Fitting a nanobody to a SufE family protein

A surface that mixes arginines with exposed leucines poses two chemical problems at once: charged groups need water or polar partners, while hydrocarbon side chains favor being covered. This site on a SufE family protein from Proteiniphilum sp. has both, and the binder is a nanobody. All structures and binding effects described here are computed predictions rather than measurements.

Target sequence: MTLKDYQDLFVDEFALFDQWSDKYNLLIEYADSSPRRLTQDLLRHRISNCLSRTYFRAENIDGMISIEGWSNSSIMHGLIVYIKKMFHNIPVQDLREVPIDFHVRSGLVDHVTPFRKAAILEIIERINVLLENKT

Starting nanobody: EVQLLESGGGLVQPGGSLRLSCAASGRTSGIVDSAWFRQAPGKERELVSEINYDGSTLYADSVKGRFTISRDNSKNTLYLQMNSLKPEDTAVYYCNALVLFGEFIYEYWGQGTLVTVSS

In silico complex, binder last:
Amino acid sequence: MTLKDYQDLFVDEFALFDQWSDKYNLLIEYADSSPRRLTQDLLRHRISNCLSRTYFRAENIDGMISIEGWSNSSIMHGLIVYIKKMFHNIPVQDLREVPIDFHVRSGLVDHVTPFRKAAILEIIERINVLLENKT
Amino acid sequence: EVQLLESGGGLVQPGGSLRLSCAASGRTSGIVDSAWFRQAPGKERELVSEINYDGSTLYADSVKGRFTISRDNSKNTLYLQMNSLKPEDTAVYYCNALVLFGEFIYEYWGQGTLVTVSS
Repeated sequence: MTLKDYQDLFVDEFALFDQWSDKYNLLIEYADSSPRRLTQDLLRHRISNCLSRTYFRAENIDGMISIEGWSNSSIMHGLIVYIKKMFHNIPVQDLREVPIDFHVRSGLVDHVTPFRKAAILEIIERINVLLENKT
Repeated sequence: EVQLLESGGGLVQPGGSLRLSCAASGRTSGIVDSAWFRQAPGKERELVSEINYDGSTLYADSVKGRFTISRDNSKNTLYLQMNSLKPEDTAVYYCNALVLFGEFIYEYWGQGTLVTVSS
């Protein structure tokens, strides 16, 4: 699946449910789909505007996007797990052609609290800046 | 294993002060980050303050300038000094710690202590 396909899938899956509680349960199910592992090197990557403990790192490794993250909020962790899958095997250069907009198109950032919105936007920005920091 | 035990909650008038304590026991040498969370009735649990092993701190905007997080590593105790308390500070306050075991970090929670700010 492409980066565009994963974003479209997220939007479509959110649209299947009318209630936000059901949409959040989808994210919680995603958080529970794998062990939540936090490593020491992730601790220096704190998301600063978050009501939860949330850590997120995006890196360019040999031209490919590499993502690690963890949150003690199941909603935020589920979002991070989905983002990690979305960018799996995605070249950094694909960000030039496909903007990251699933969080806006799904209505997520317009529904959550201002602190969660700021946290989500900070996560997205850490991915977007990989285009600027190429080596 | 790490166990966390909060104390110091109670009833206080608006404008008053309380000092919360969280005593850590067990394998405390691995604690790399400590925090206070709170949960008011009908609300989500939210971060109040956090202190890293290097002493750097973070505060929720709603408590900045009124609350101070600190720790005493010789006593394995985390503190929250709460000044100028308001009714909206009424909540159960939870101690929280991140503990390094081998390559992985584990999160531990206390049982909570109730703070009520009321006339």

Numbering runs sequentially along each chain, without an antibody numbering scheme. Each design makes substitutions in the template, the best nanobody so far.

In the starting complex, binder residues Asp33, Phe37, Glu50, Asn96 and Leu98 surround Arg53, on a target loop. Ile105 in CDR3 makes a backbone hydrogen bond with Leu38, on a target strand. In the framework, Glu46 and Leu47 rest against target Leu51, and Glu44 pairs with target Arg116.

The first design, A35R+L98Y, is predicted to bind far worse. In the template, Ala35 in CDR1 grazes target Arg53, and Leu98 in CDR3 fits against target Leu38 and Arg53. The variant cannot be placed reliably, but a positive charge near Arg53 and a bulky ring at 98 could each disturb this cluster.

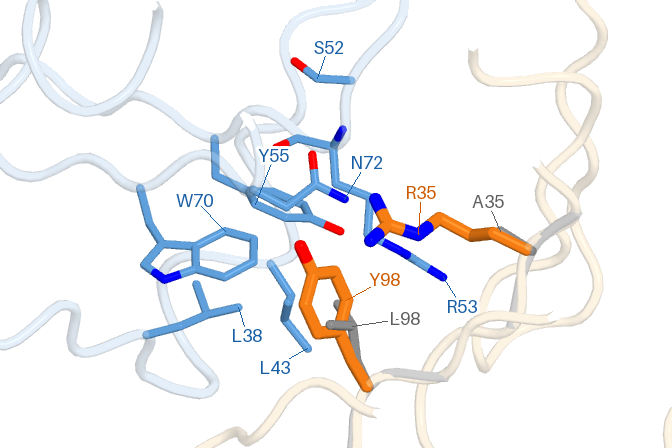
A35R+L98Y laid onto the template's pose near target Leu38, Arg53 and Tyr55, with old side chains gray, new ones orange and target residues blue. Dashes in these pictures mark polar contacts in a single prediction; only those that persist from model to model count as bonds in the text.

With S34D, predicted affinity is essentially unchanged. This CDR1 position only brushes target Arg53 as either serine or aspartate, so the added charge forms no salt bridge. Binder Glu50 gains packing against target Arg46 without evident benefit, and the template stays.

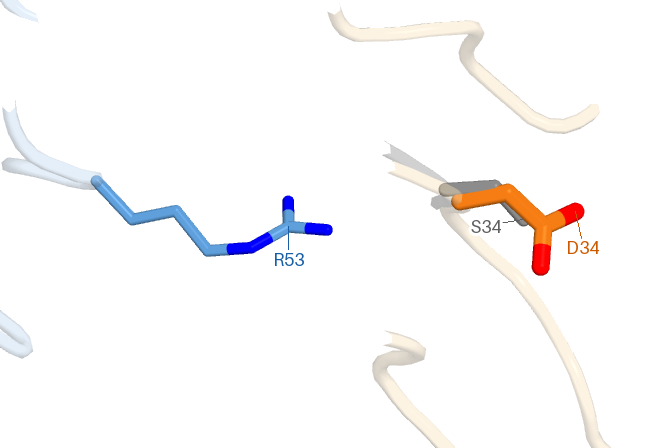
S34D beside target Arg53.

A97V+F104V is about as likely to bind as the template, by the model, and is not kept. In CDR3, Val97 just reaches target Arg53, while Val104 gives up the phenylalanine's packing against target Arg37 and Thr39. The ring may contribute little, unless the two substitutions offset each other.

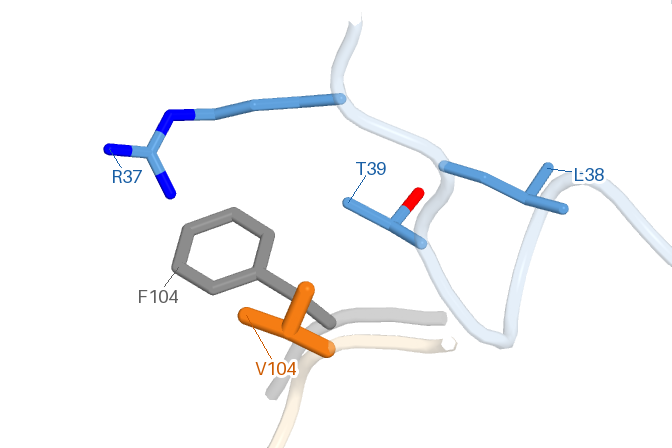
F104V with target Arg37, Leu38 and Thr39.

V32T+L98S is predicted to destabilize the complex greatly. Val32 in CDR1 ordinarily covers target Leu43, as binder Leu98 covers target Leu38. No dependable structure emerges, but introducing hydroxyl groups and shortening residue 98 plausibly leaves those leucines with poorer partners.

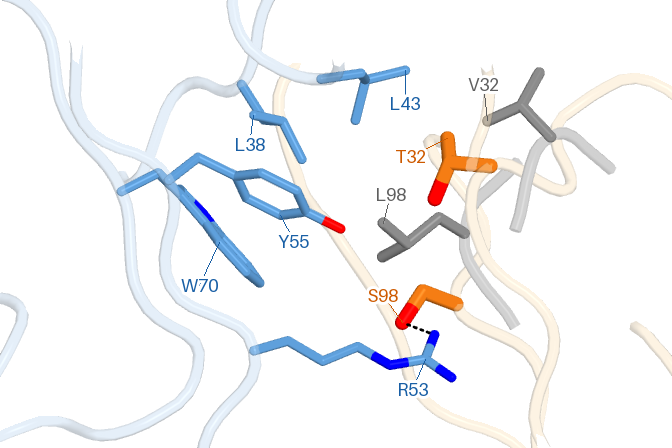
V32T+L98S near target Leu38, Leu43 and Arg53.

For E107D, predicted affinity is far lower. The template's Glu107, in CDR3, lies against target Asn72 and hydrogen-bonds to it. Aspartate keeps the charge but is one methylene shorter, which suggests that reach matters here, although the variant's own contacts are uncertain.

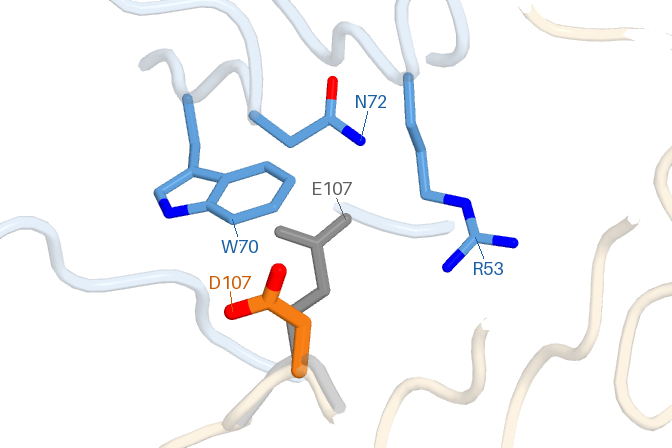
E107D with target Arg53, Trp70 and Asn72.

The model makes D33A+L58R+F104A+E107L much less likely to bind and finds no convincing arrangement for it. The substitutions remove Asp33's salt bridge to target Arg53, Glu107's hydrogen bond to target Asn72 and the ring at 104, and put arginine in CDR2 near target Arg46. Losing two carboxylates is a plausible cause, but no substitution is isolated.

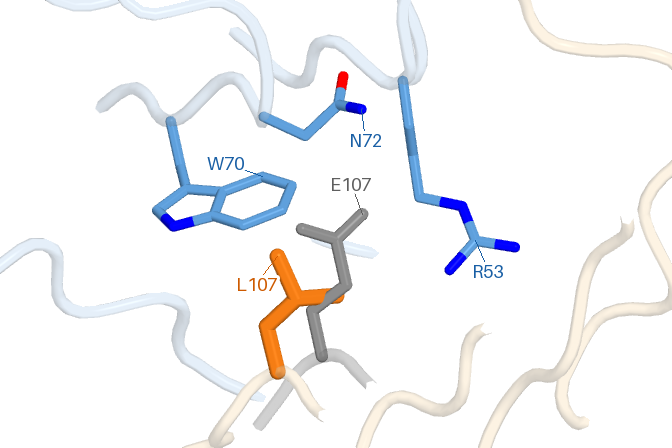
E107L with target Arg53, Trp70 and Asn72.

T57I is predicted to bind better and becomes the template. Neither threonine nor isoleucine at this CDR2 position holds a lasting contact with the target. Nearby, however, binder Tyr53 now settles against target Leu43 and Arg44. The effect may be indirect, through the shape of CDR2, though the contacts do not show how.

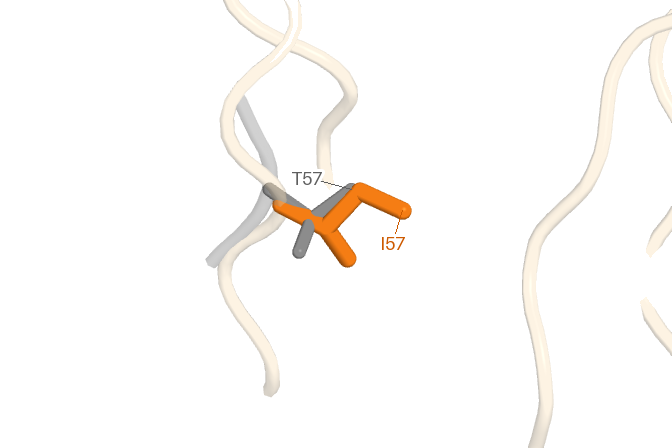
T57I, with no target residue close enough to be drawn.

Predicted affinity drops sharply with N96W+L98I. In the template's CDR3, Asn96 hydrogen-bonds to target Arg53, and Leu98 touches target Leu38, Arg53 and Tyr55. Tryptophan lacks asparagine's accepting oxygen, and isoleucine branches closer to the backbone than leucine. Either could spoil the fit, but the new geometry is unresolved.

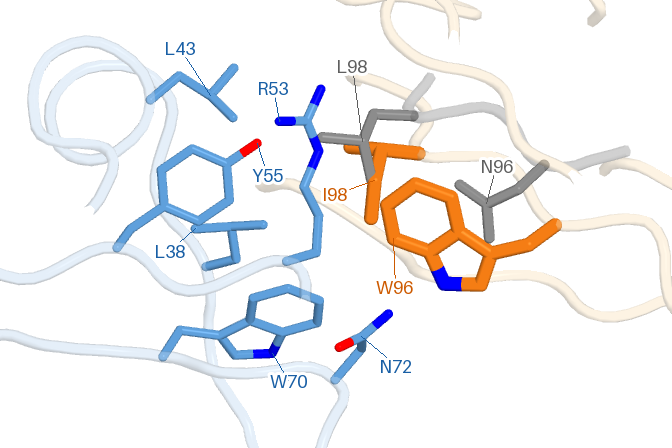
N96W+L98I near target Leu38, Arg53 and Tyr55.

A35H+Y53L+L98F+F104N is predicted to bind much worse. Larger rings arrive at 35 and 98, beside target Arg53. Meanwhile the binder loses the rings of Tyr53, against target Leu43 and Arg44, and Phe104, against target Arg37 and Thr39. Without a trustworthy structure, crowding around Arg53 is only one possible explanation.

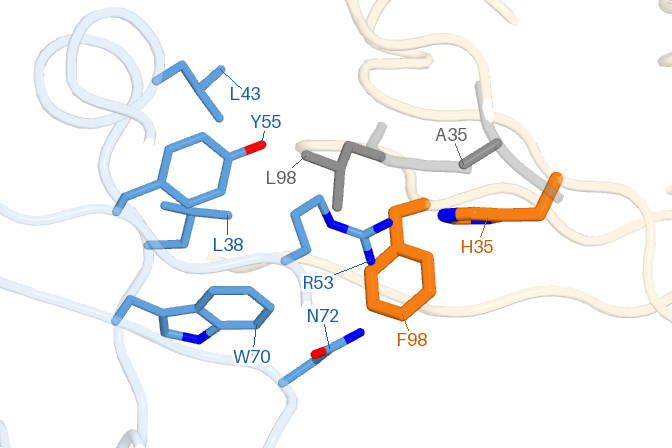
A35H+L98F near target Leu38, Arg53 and Trp70.

F104D+I105V is predicted to stabilize the complex, and both substitutions carry forward. Asp104 replaces aromatic packing with a salt bridge to target Arg37, answering its positive charge. The smaller Val105 stops touching target Gln40 but keeps the backbone bond to Leu38 and the packing against Leu38, Thr39 and Leu43. Binder Glu103 also gains a backbone hydrogen bond with Gln40. Charge pairing and a closer backbone fit may both help, though their shares cannot be separated.

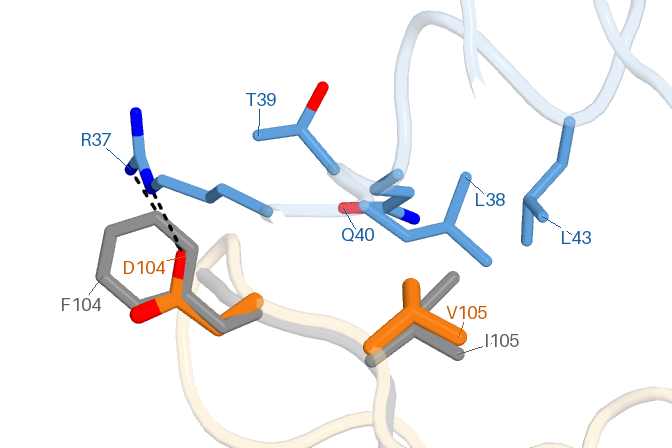
F104D+I105V along target Arg37, Leu38, Thr39, Gln40 and Leu43.

N96F+E107Y is far less likely to bind, by the model. In this template, Glu107 forms a salt bridge with target Arg53 and contacts Trp70 as well as Asn72. The variant has no reliable placement, but the two aromatic rings would deprive Arg53 of both that carboxylate and the amide of binder Asn96.

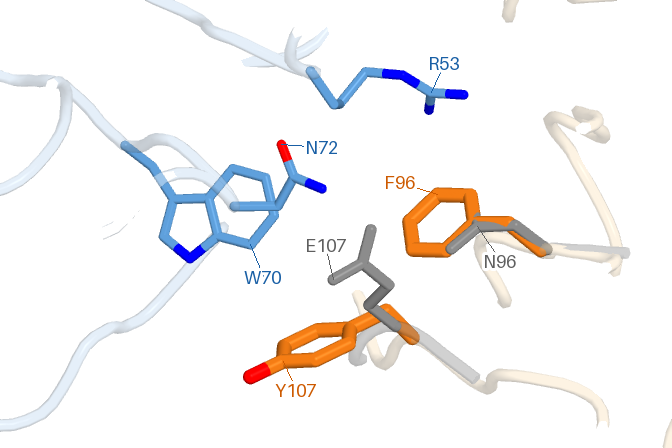
N96F+E107Y with target Arg53, Trp70 and Asn72.

N96R gives much lower predicted affinity. It replaces a small hydrogen-bond partner of target Arg53 with a long, positive side chain. The new contacts are unknown, so repulsion, crowding and the lost bond all remain possible, but here the cost belongs to position 96 alone.

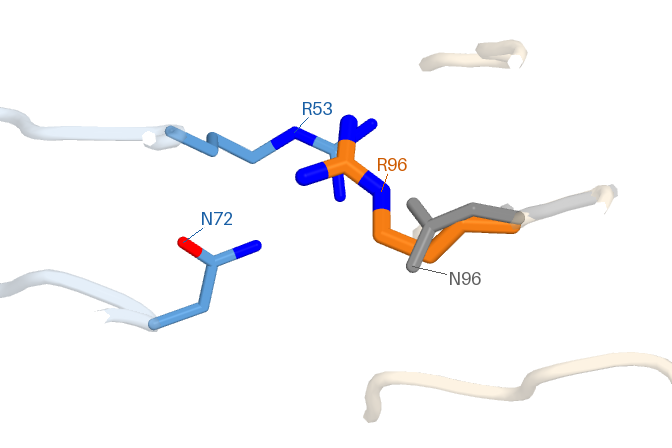
N96R laid onto the template's pose beside target Arg53 and Asn72.

With Y53K+L58R+L100A+E103I, predicted affinity is higher, and all four enter the template. In CDR2, Lys53 loses the tyrosine's contacts, while Arg58 lies along target Arg46 and hydrogen-bonds to the backbone of target Ser48, perhaps offsetting the nearness of like charges. L58R is therefore tolerable in this setting, despite its earlier appearance in a poorly predicted design.

In CDR3, Ala100 still touches target Gln40, and Ile103 keeps the backbone bond to it, which needs no particular side chain. Binder Gly102 gains a hydrogen bond to Gln40, and Val105 now contacts it too. The loop seems to close more snugly there, but no single substitution can take the credit.

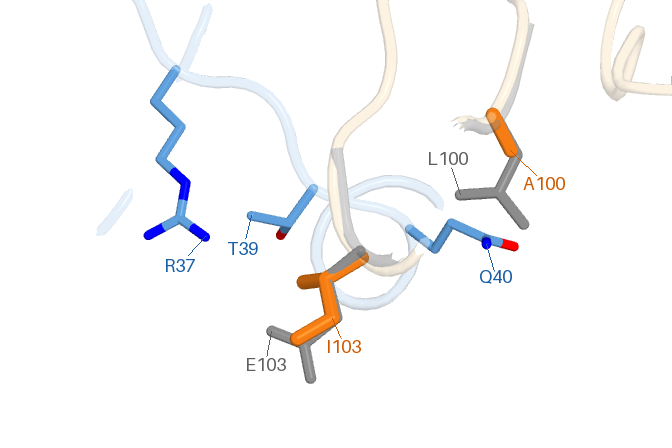
L100A+E103I near target Arg37, Thr39 and Gln40.

E50Y+N96R+L98W+D104E is predicted to destabilize the complex severely, leaving its geometry unclear. Tyr50 removes a CDR2 salt bridge to target Arg46, Trp98 adds bulk beside target Leu38 and Arg53, and Glu104 lengthens the partner of target Arg37. Since N96R was costly alone, the result says little about the other three.

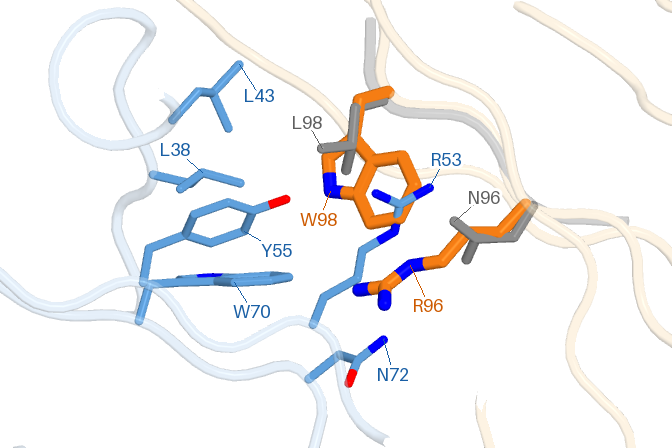
N96R+L98W laid onto the template's pose near target Leu38, Arg53 and Asn72.

R58L+A100L+D104F+V105I is predicted to bind worse. Restoring these starting residues recovers the ring's packing at 104 but forfeits the salt bridge to target Arg37 and the hydrogen bond to target Ser48. Leu100 only skims target Gln40, and binder Gly102 and Ile103 lose their bonds to it. Larger side chains at 100 and 105 may hold the loop's backbone away.

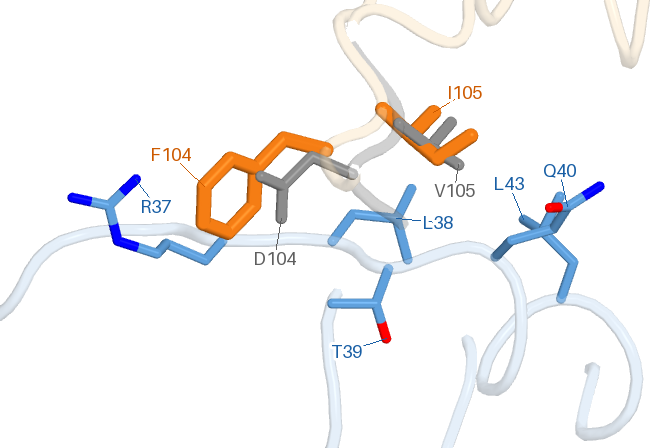
D104F+V105I along target Arg37, Leu38, Thr39 and Gln40.

By the model, D33Q+A35G+G102L+V105A is much less likely to bind. Gln33 exchanges a salt bridge for hydrogen bonds to target Arg53 and Tyr55. Ala105 retains its contacts with target Leu38 but no longer reaches Thr39, Gln40 or Leu43. Contacts at binder positions 35 and 102 are unchanged, so lost charge and packing are the likelier causes, although adding or removing glycine can also alter flexibility.

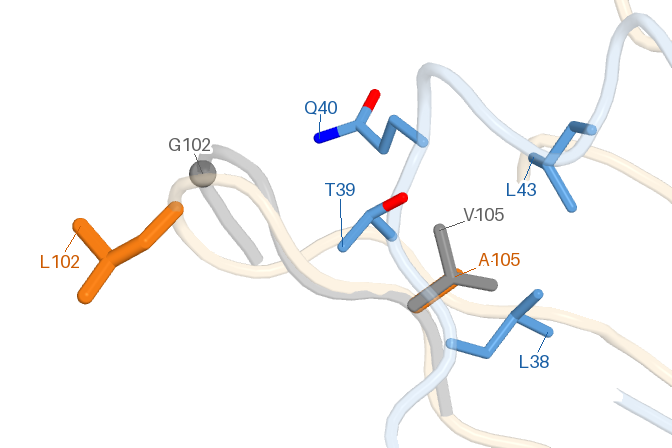
G102L+V105A with target Leu38, Thr39, Gln40 and Leu43.

The best design overall carries Y53K+T57I+L58R+L100A+E103I+F104D+I105V. It is predicted to bind far better than the starting nanobody, and its interface is modelled with confidence.

Final nanobody: EVQLLESGGGLVQPGGSLRLSCAASGRTSGIVDSAWFRQAPGKERELVSEINKDGSIRYADSVKGRFTISRDNSKNTLYLQMNSLKPEDTAVYYCNALVAFGIDVYEYWGQGTLVTVSS

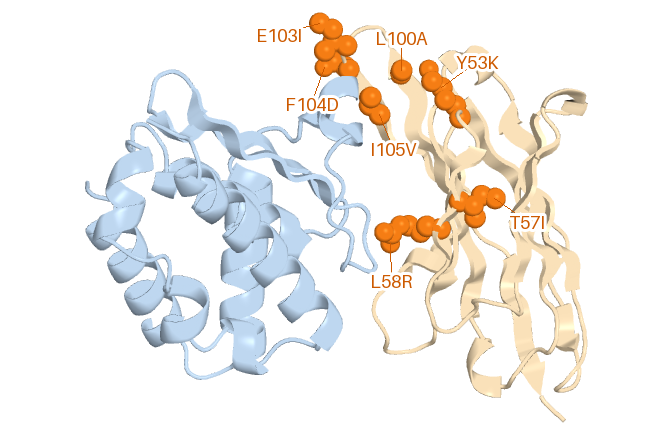
The final complex, with the target pale blue, the binder pale orange and side chains that differ from the start as orange spheres.

The predictions favor preserving the cluster around target Arg53: carboxylates at binder positions 33 and 107, with glutamate's length at 107, a small amide at 96, and packing from Phe37 and Leu98. Every design that replaces Leu98 fares far worse, though none changes it alone. Binder Glu50 stays paired with target Arg46, and the framework contacts with target Leu51 and Arg116 persist, untested by substitution.

Along target Arg37 to Leu43, the predictions favor a CDR3 held by backbone hydrogen bonds, with aspartate at 104, a compact hydrophobic valine at 105 and, as part of a combination, alanine at 100. In CDR2 they favor isoleucine at 57 and accept arginine at 58. They argue against arginine at 96, aspartate at 107, and combinations that crowd target Arg53, remove its acidic partners or strip packing from the target's leucines.